# Remodelling a nanobody paratope against a histidine kinase

The surface in question belongs to a histidine kinase from Bradymonadaceae, possibly a single domain of it. It is a mixed patch of loops, helix and strand, greasy in the middle and dotted with charges. The binder is a nanobody of 125 residues, numbered here sequentially along the chain.

Target sequence: MNSMVGDLLNRKGRFVHSIDPGATVFDAISKMVDLSIGSLLVVDNTQALAGIITSTDYLKKVALQGRSSRTSFVIEIMNPDLVFINERFSIPRCLYLMTEHRVHYLPVLEDGELSGIISIGDCAREIAYDHDVTVQYFTDLIERRYPV

Starting nanobody: QVQLQESGGGLVQAGGSLRLSCAASGRTKRINAMGWFRQAPGKEREFVAAISRITGSTKYVDSVKGRFTISRDNSKNTVYLEMNSLKPEDTAVYYCGANEGYLSQMRRVSDVDYWGQGTQVTVSS

A model of the two together, with the target as the first chain:
């Protein structure tokens, strides 16, 4: 695998959807549903990164606890203990970290600044893309050396 | 390579206060969290407090909650430990620790990638 996180972000885009720690969980899950995404970065009113909230956090900490998402707040259920990467991480290493730490999303920081976010699905698509490009490269090389 | 330099230790009477500082130098952009551990004579090094350089999240061991406050100044690559209502059992060598890589916080000795040389805190009766 030759792809790095930076290459993936260049293909996927770098915008990261966020939410305030004082927002309701209902607002967070509504935004996730509307955008068809499974996580939001939590960024406070000073634009500082405070954590990450996922749909799994809602399920485990609100829905399954019998709480209301309308009266629960993002800061109460978010994970402030991030697992994160930089743009020079390989895609297989990202999958390893996701598996090891049981997370489906990794924020990307470069020089202390948010550069993007990747999901396990993004990694899977990048592996499939990189595999096709690698296969085509070797196929072209073989056909040039051993023409029919 | 990161170097950590502690300061602010000393001798203080029970009930008193001290402020520890830890300045990081070198390749500090990879540091994700900084904090304090302590080791009393004959005991293992134990976690005291840590703060994420990324999120500002703080963690404390239960025995210091409400008495100790950790804070950061990212522009100076420095963390501070304000120690109030000090007790004789707080007597120890206090070590600054820092971690890097992919974790934004630390709680265990095994999470620490860089150690300072330590500063002595002595609390007399």
């Amino acid at each position: 695998m030759n792809s790095m996180v930076g290459d993936l972000l260049n293909r996927k885009g770098r915008f990261v959807h966020s939410i305030d720690p004082g927002a309701t969980v209902f607002d967070a899950i509504s935004k996730m549903v509307d955008l068809s995404i499974g996580s939001l970065l939590v960024v406070d009113n000073t634009q500082a990164l405070a954590g990450i909230i996922t749909s799994t956090d809602y399920l485990k900490k609100v829905a399954l606890q019998g709480r209301s998402s309308r009266t629960s707040f993002v800061i109460e259920i978010m994970n402030p203990d991030l697992v994160f990467i930089n743009e020079r991480f390989s895609i297989p290493r990202c999958l390893y970290l996701m598996t090891e730490h049981r997370v489906h999303y990794l924020p990307v920081l470069e020089d202390g600044e948010l550069s993007g976010i990747i999901s396990i699905g993004d990694c899977a698509r990048e592996i499939a893309y990189d595999h096709d490009v690698t296969v085509q490269y070797f196929t072209d090389l073989i056909e040039r050396r051993y023409p029919v | 390579q990161v170097q950590l330099q502690e300061s602010g230790g000393g001798l203080v009477q029970a009930g008193g206060s001290l402020r520890l500082s830890c300045a990081a130098s070198g390749r500090t952009k990879r540091i994700n969290a900084m904090g304090w551990f302590r080791q009393a004579p004959g005991k293992e090094r134990e976690f005291v407090a840590a703060i994420s350089r990324i999120t500002g999240s703080t963690k404390y061991v239960d025995s210091v909650k409400g008495r100790f406050t950790i804070s950061r100044d990212n522009s100076k690559n420095t963390v501070y430990l304000e120690m109030n209502s000090l007790k004789p059992e707080d007597t120890a060598v206090y070590y600054c620790g820092a971690n890097e890589g992919y974790l934004s916080q630390m709680r265990r000795v095994s999470d620490v990638d860089y150690w300072g040389q330590g500063t002595q805190v002595t609390v007399s009766s």

On the target, Leu49, Leu82, Val83, Phe84, Phe89, Leu97 and Leu109 supply nonpolar surface. Asp81, Glu100 and Asp111 bring negative charge, Arg93 positive charge, and Pro80 and His101 add further places to pack. Structures and outcomes alike are computed: each change in binding reflects how a structure prediction model rates that variant's interface, and nothing has been measured. The starting nanobody has no confidently predicted pose, so its contacts can't be read at first.

## K59Y/S104T

Grafting K59Y and S104T onto the starting design is predicted to loosen its grip on the target. Residue 59 lies in CDR2 and residue 104 in CDR3. Tyrosine replaces a positive charge with an aromatic ring, while threonine adds only a methyl group to serine. Neither the parent nor the variant has a reliable pose, so contacts can't explain the drop. The starting design remains the current lead.

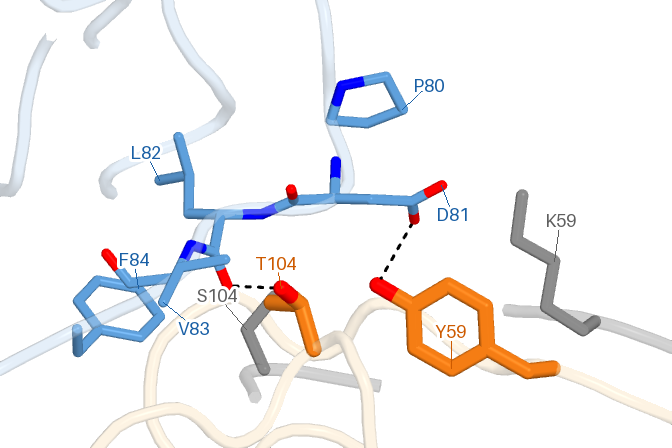
Close-up of K59Y/S104T, with the old side chains in gray, the new ones in orange, and target residues Pro80, Asp81, Leu82, Val83 and Phe84 in blue. The close-ups each come from a single predicted structure, whose polar contacts are dashed; the description keeps to bonds found in a majority of the models.

## S57F/Q105T/R107P/S110E

Scoring of S57F, Q105T, R107P and S110E together places this design above the current lead in predicted binding. Phe57, in CDR2, now packs against the target's Pro80 and Asp81, and Thr105, in CDR3, hydrogen-bonds to Asp81. Pro107 and Glu110, also in CDR3, have no steady contact with the target. The phenylalanine probably helps by offering nonpolar surface to Pro80, but four mutations arrive together and none can claim the gain. This design becomes the current lead.

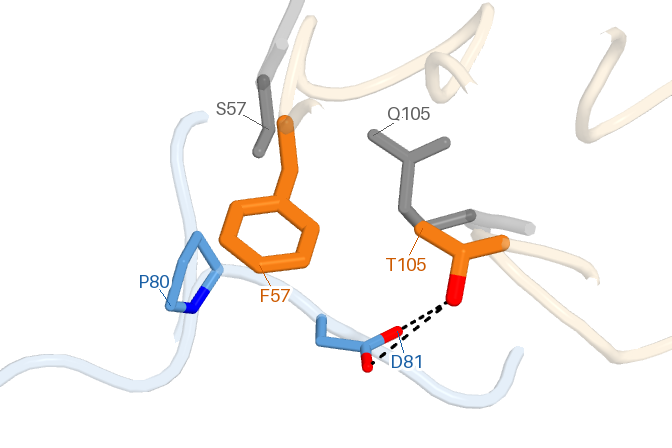
Close-up of S57F and Q105T beside target residues Pro80 and Asp81.

## K59R/S104R

With K59R and S104R in place, predicted binding to the target is about the same as for the current lead. Arg59 keeps the salt bridge that Lys59 makes with the target's Asp81, as expected when one positive charge replaces another. Position 104 changes far more. Ser104 hydrogen-bonds to Asp81 and Leu82 and packs on Leu82 and Phe84, whereas Arg104 packs on His101 instead. The contacts don't show what compensates for those losses. The lead stays as it was.

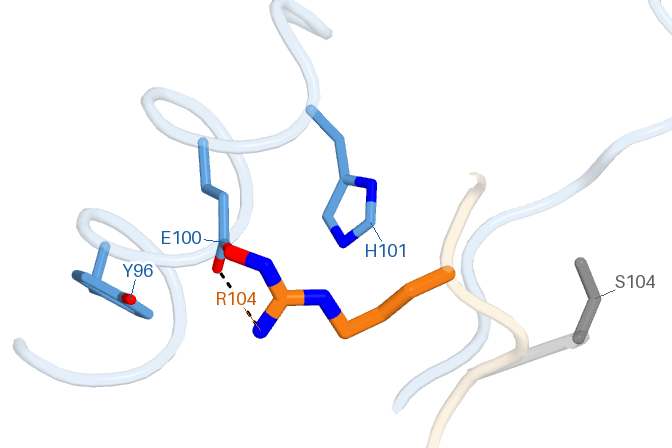
Close-up of S104R, with the old binder laid onto the new pose and target residues Tyr96, Glu100 and His101 shown.

## Y102G/L103S

If Y102G and L103S are made, the binder is predicted to bind the target better. Tyr102, in CDR3, packs on the target's Val83, Phe89 and Leu97. Gly102 gives up that packing but keeps the backbone-to-backbone hydrogen bond with Phe84. Next to it, Leu103 and then Ser103 make only light contact. Elsewhere, Thr55 loses a hydrogen bond to the backbone of Pro80, Lys59 its salt bridge with Asp81, and Ser104 its packing on Leu82. So the prediction improves while visible contacts disappear, and the contacts don't explain why. The pair is carried forward as the new lead.

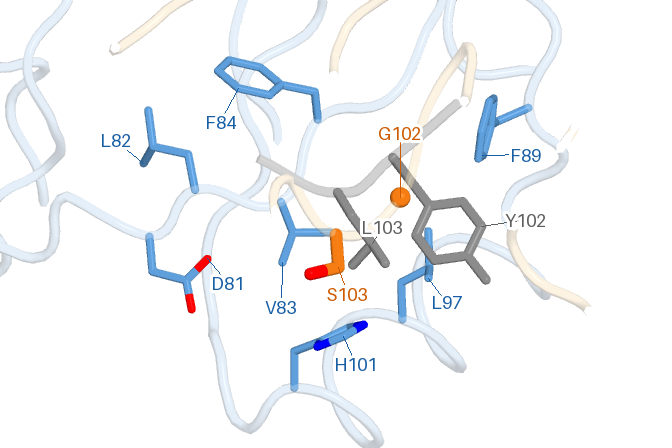
Close-up of Y102G/L103S with target residues Asp81, Leu82, Val83, Phe84, Phe89, Leu97 and His101.

## N32D/R53I/E100Y/G102V

Binding to the target is examined for the design combining N32D, R53I, E100Y and G102V, and the predicted result is a large loss relative to the current lead. In the lead, Asn32 of CDR1 packs on the target's Phe84, and Gly102 holds its backbone bond to the same residue. Arg53 grazes Gly112, and the binder's own Glu100 grazes Asn86. The variant has no confident pose, so its replacement contacts can't be read. Placing a charged aspartate where Asn32 meets an aromatic ring may contribute, but the four mutations can't be separated. The lead is kept.

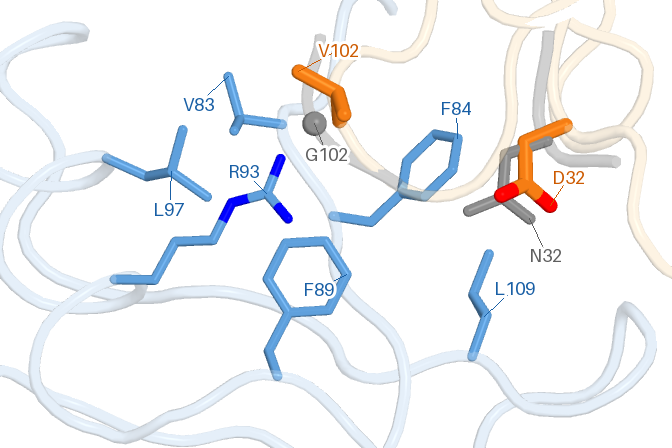
Close-up of N32D and G102V with target residues Val83, Phe84, Phe89, Arg93, Leu97 and Leu109.

## G102E/S103G

For binding to the target, G102E with S103G is predicted to be harmful. Glu102 gains a salt bridge with the target's Arg93 and packs on Leu97, while Gly103 takes over the backbone bond to Phe84. Thr55 and Lys59 also regain their bonds to Pro80 and Asp81. Against this, Asn32 no longer packs on Phe84, and Ser104 loses its backbone bond with Leu82. Perhaps the new charge pair doesn't repay those losses. The lead doesn't change.

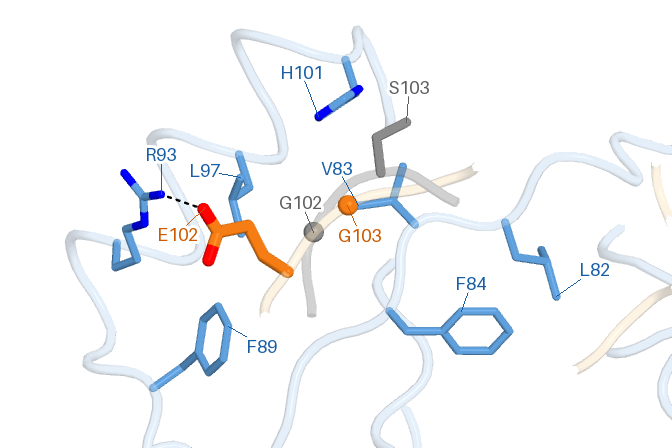
Close-up of G102E/S103G with target residues Leu82, Val83, Phe84, Phe89, Arg93, Leu97 and His101.

## N32V

Grafting N32V onto the current lead is predicted to improve its grip on the target. This is a single mutation, so the effect belongs to it. Both Asn32 and Val32 pack on the target's Phe84, and the likely advantage is that a nonpolar side chain suits that ring better than a polar amide does. Thr55 also recovers its hydrogen bond to the backbone of Pro80. Val32 enters the new lead.

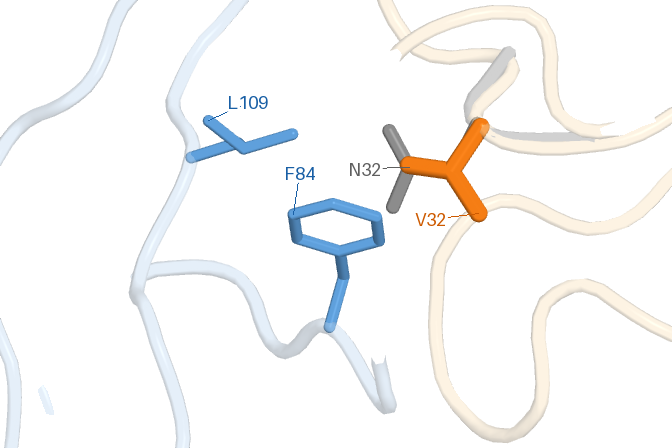
Close-up of N32V with target residues Phe84 and Leu109.

## S104E

Scoring of S104E against the target places it level with the current lead in predicted binding. Ser104 hydrogen-bonds to Asp81 and Leu82. Glu104 keeps the Leu82 bonds and packs on Asp81, Leu82 and Phe84, but sets a negative charge close to that of Asp81. The added packing may offset the repulsion. Nearby, Thr55 trades its contacts with Ala50 and the Pro80 backbone for packing on Leu49. Ser104 stays in the lead.

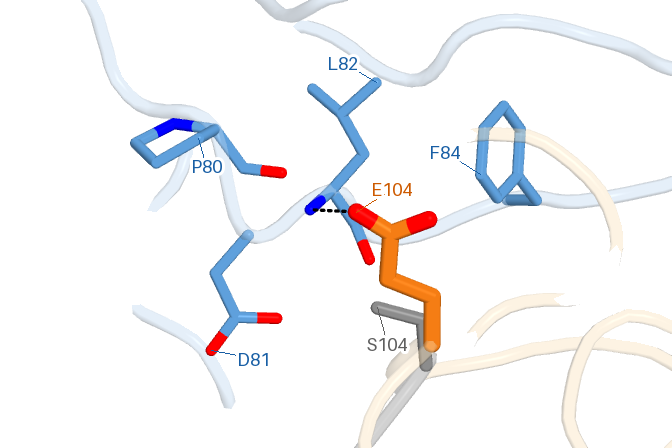
Close-up of S104E with target residues Pro80, Asp81, Leu82 and Phe84.

## R30T/S103D

With R30T and S103D in place, predicted binding is about the same as for the current lead. Arg30, in CDR1, forms a salt bridge with the target's Asp111 but also sits near the like charge of Arg88. Thr30 only grazes Asp111, so an attraction and a repulsion go together, which may be why little changes. Asp103 packs on His101 yet lies close to Asp81, another negative charge, and Ser104 loses its bond to Asp81. The lead stands.

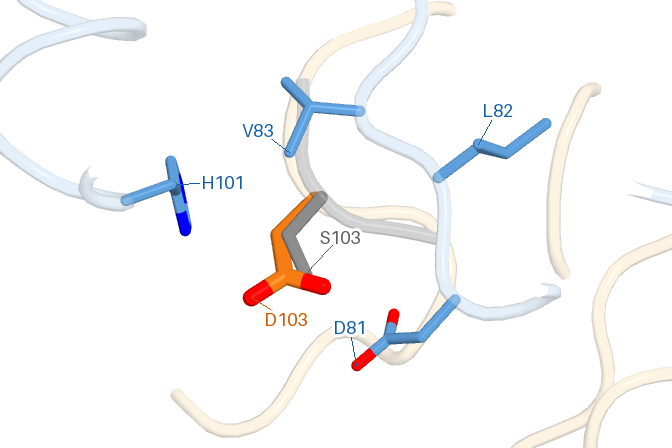
Close-up of S103D with target residues Asp81, Leu82, Val83 and His101.

## S52G/F57G

If S52G and F57G are made, the binder is predicted to bind the target worse. Both positions are in CDR2. Ser52 only grazes the target's Phe84, whereas Phe57 packs on Pro80 and Asp81, and neither glycine keeps a steady contact. Thr55 shifts from Ala50 to Phe84 and drops its Pro80 bond, and Ser104 loses its bond to Asp81. The missing phenylalanine surface is a likely cause, though the pair was tested together. The lead keeps Ser52 and Phe57.

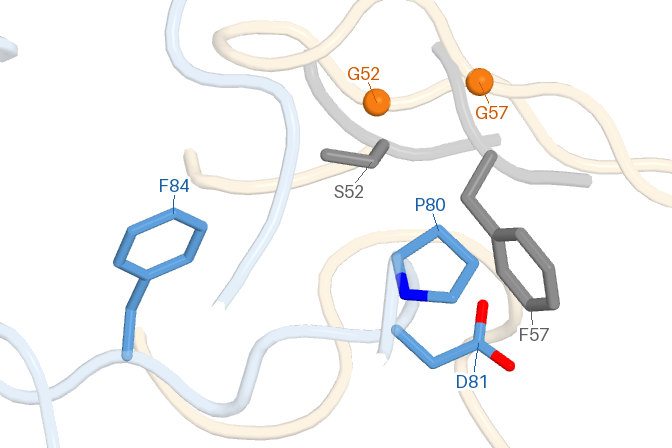
Close-up of S52G/F57G with target residues Pro80, Asp81 and Phe84.

## S52T/I54H

Binding to the target is examined for the S52T and I54H design, and the predicted result is parity with the current lead. Ile54, in CDR2, packs on the target's Leu49, Phe84 and Leu109. His54 still packs on Phe84 and Leu109, plausibly because its aromatic ring can also lie against nonpolar neighbors. Thr52 has no steady contact, Thr55 adds packing on Leu49, and Ser104 loses its bonds with Leu82. The lead is unchanged.

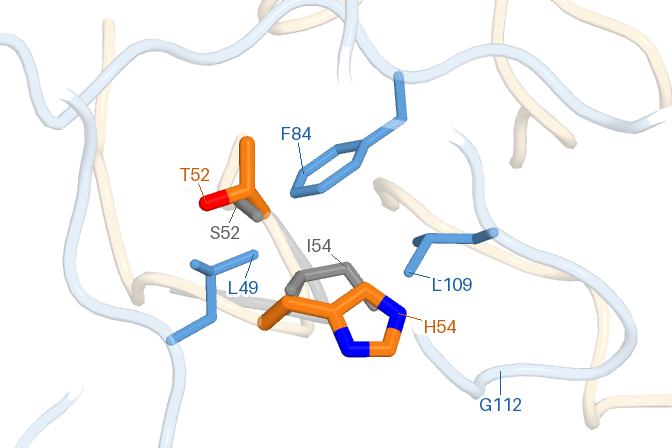
Close-up of S52T/I54H with target residues Leu49, Phe84, Leu109 and Gly112.

## R30N/T55S

For binding to the target, R30N with T55S is predicted to be harmful. Asn30 replaces the salt bridge to Asp111 with a hydrogen bond to that residue's backbone. Thr55 packs on the target's Ala50 and bonds to the backbone of Pro80, while Ser55 merely grazes Leu49, Ala50 and Pro80. Serine lacks threonine's methyl group, which may account for the weaker packing, but the share due to each mutation is unknown. Arg30 and Thr55 remain in the lead.

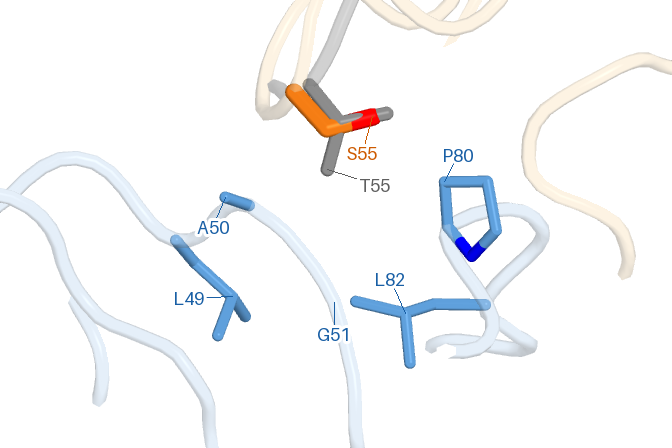
Close-up of T55S with target residues Leu49, Ala50, Gly51, Pro80 and Leu82.

## S103L/R108Y

Grafting S103L and R108Y onto the current lead is predicted to loosen its grip on the target. Leu103 improves on serine's light touch by packing on the target's Val83 and His101. Arg108, in CDR3, forms a salt bridge with the target's Glu100, and Tyr108 makes no steady contact. Losing that charge pair probably costs more than the leucine returns, although the two aren't tested apart. The lead stays in place.

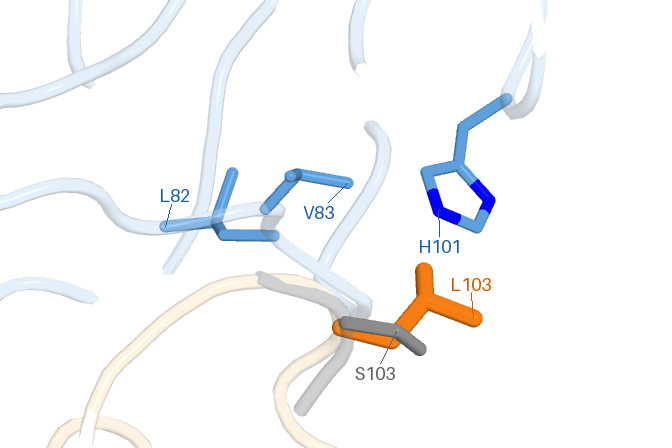
Close-up of S103L with target residues Leu82, Val83 and His101.

## T55Y/G102N

Scoring of T55Y and G102N against the target places the design far below the current lead in predicted binding. Thr55 is packed on Ala50 and bonded to the Pro80 backbone, and Gly102 holds Phe84 through its backbone. No confident pose survives the change. Tyrosine is much larger than threonine and may not fit, but asparagine arrives with it and could share the blame. Neither mutation is kept.

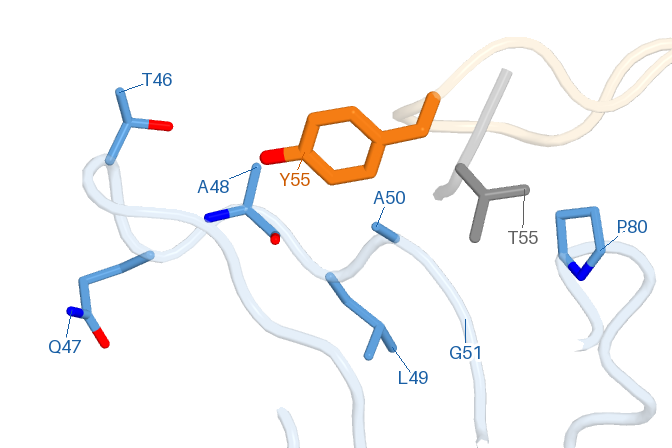
Close-up of T55Y, with the variant laid onto the earlier design's pose and target residues Thr46, Gln47, Ala48, Leu49, Ala50, Gly51 and Pro80 shown.

## R30S/M106P

With R30S and M106P in place, binding is predicted to be stronger than for the current lead. Ser30 has no steady contact, so both the salt bridge to Asp111 and the nearby like charge of Arg88 cease to matter. Residue 106, in CDR3, lacks steady contact before and after. The backbone of Thr105 gains a hydrogen bond to Asp81, while Ser104 loses its bonds to Asp81 and Leu82. These exchanges don't clearly explain the gain, and the two mutations share it. Together they define the new lead.

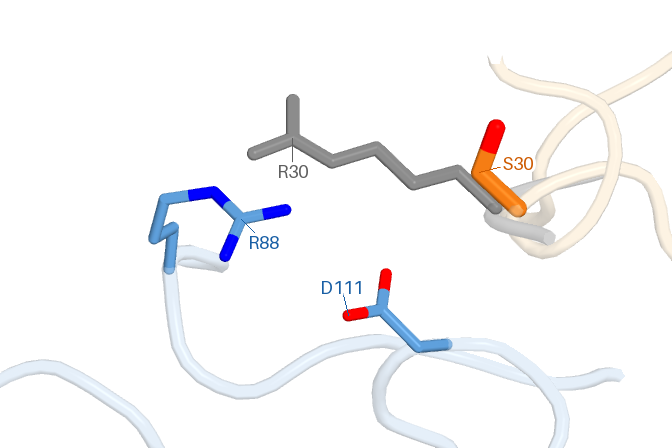
Close-up of R30S with target residues Arg88 and Asp111.

## S52Y

If S52Y is made, the binder is predicted to bind the target far worse. Tyr52 hydrogen-bonds to the target's Asp81, where Ser52 only grazes Phe84, but the backbone bond from Thr105 to Asp81 disappears. This mutation stands alone, so the loss is its own. The bulk of tyrosine is a plausible reason, since a new bond fails to rescue it. Ser52 stays.

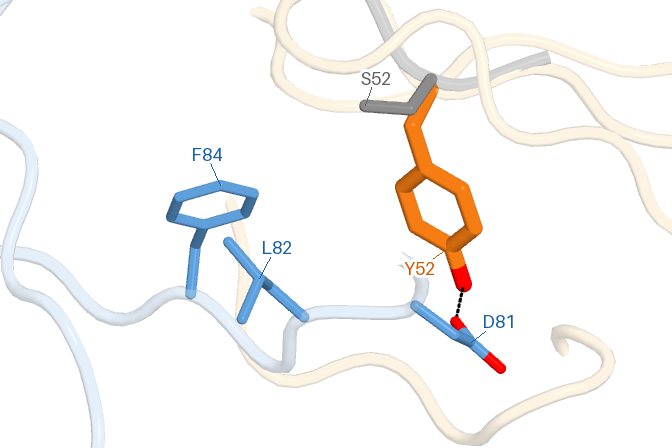
Close-up of S52Y with target residues Asp81, Leu82 and Phe84.

## T58A/P107Q

Binding to the target is examined for T58A with P107Q, and the predicted result is parity with the current lead. Residue 58, in CDR2, and residue 107, in CDR3, have no steady contact in either version, which fits the small effect. Around them, Lys59 regains its salt bridge with Asp81 and Ser104 its bonds with Leu82, while Thr105 loses its backbone bond to Asp81. The lead carries on unaltered.

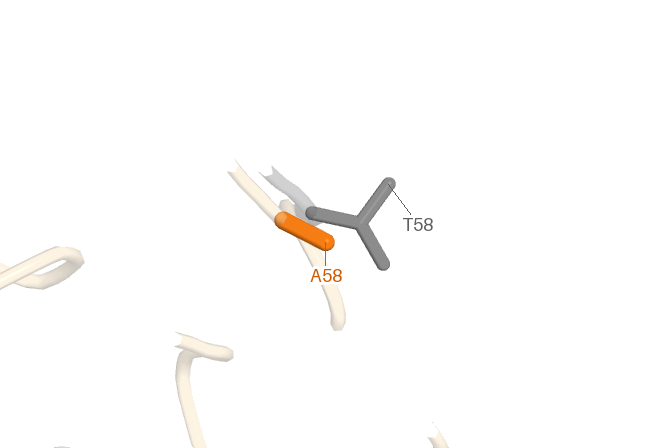
Close-up of T58A, where no target residue is close enough to be drawn.

## E100D/E110S

For binding to the target, E100D with E110S is predicted to be inconsequential. Both are CDR3 residues of the binder. Glu100 has no steady contact and Asp100, which keeps the negative charge, only grazes the target's Asn86. Residue 110 touches nothing steadily as either glutamate or serine. Changes this far from the main contacts would be expected to matter little. The lead is retained.

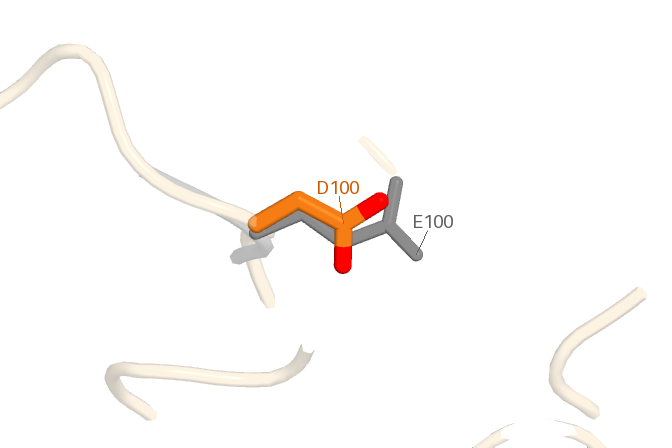
Close-up of E100D, where no target residue is close enough to be drawn.

## The final design

The best design overall is the one that took up R30S/M106P. It also carries N32V, S57F, Y102G, L103S, Q105T, R107P and S110E. Its predicted binding is far better than that of the starting nanobody, and its modelled interface is held with moderate confidence.

Final sequence: QVQLQESGGGLVQAGGSLRLSCAASGRTKSIVAMGWFRQAPGKEREFVAAISRITGFTKYVDSVKGRFTISRDNSKNTVYLEMNSLKPEDTAVYYCGANEGGSSTPPRVEDVDYWGQGTQVTVSS

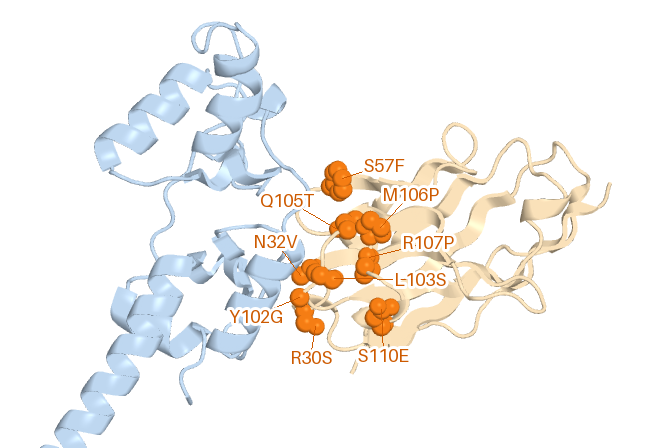
The whole final complex, with the target in pale blue, the binder in pale orange, and the side chains that differ from the start as orange spheres.

## What this target wants from a binder

The predictions favor a nonpolar centre around the target's Phe84. Val32 is the clearest lesson, because it beats asparagine on its own. Ile54 packs there too, and histidine seems tolerable in its place. Phe57 suits Pro80 and Asp81: it arrives in a group that gains, and its removal, alongside S52G, accompanies a loss.

Size matters in CDR2. Position 52 favors a small side chain, with tyrosine strongly disfavored by itself. Threonine looks best at 55, where it packs on Leu49 and Ala50 and bonds to the Pro80 backbone; serine and tyrosine both appear in weaker designs, though never alone.

In CDR3, glycine at 102 keeps a backbone bond to Phe84. Valine, glutamate and asparagine there all fall in losing combinations, so glycine is the safer choice rather than a proven need. Arg108 is worth keeping for its salt bridge with the target's Glu100, again with the doubt of a paired test. Thr105 reaches Asp81, while position 104 tolerates serine, glutamate and, beside K59R, arginine.

What to avoid is bulk at 52 and probably at 55, and trust in any single new contact. Glu102 gains a salt bridge and Tyr52 a hydrogen bond, yet both designs are predicted to bind worse. Conversely, Arg30 can lose its salt bridge to Asp111 without evident harm when serine replaces it alongside M106P.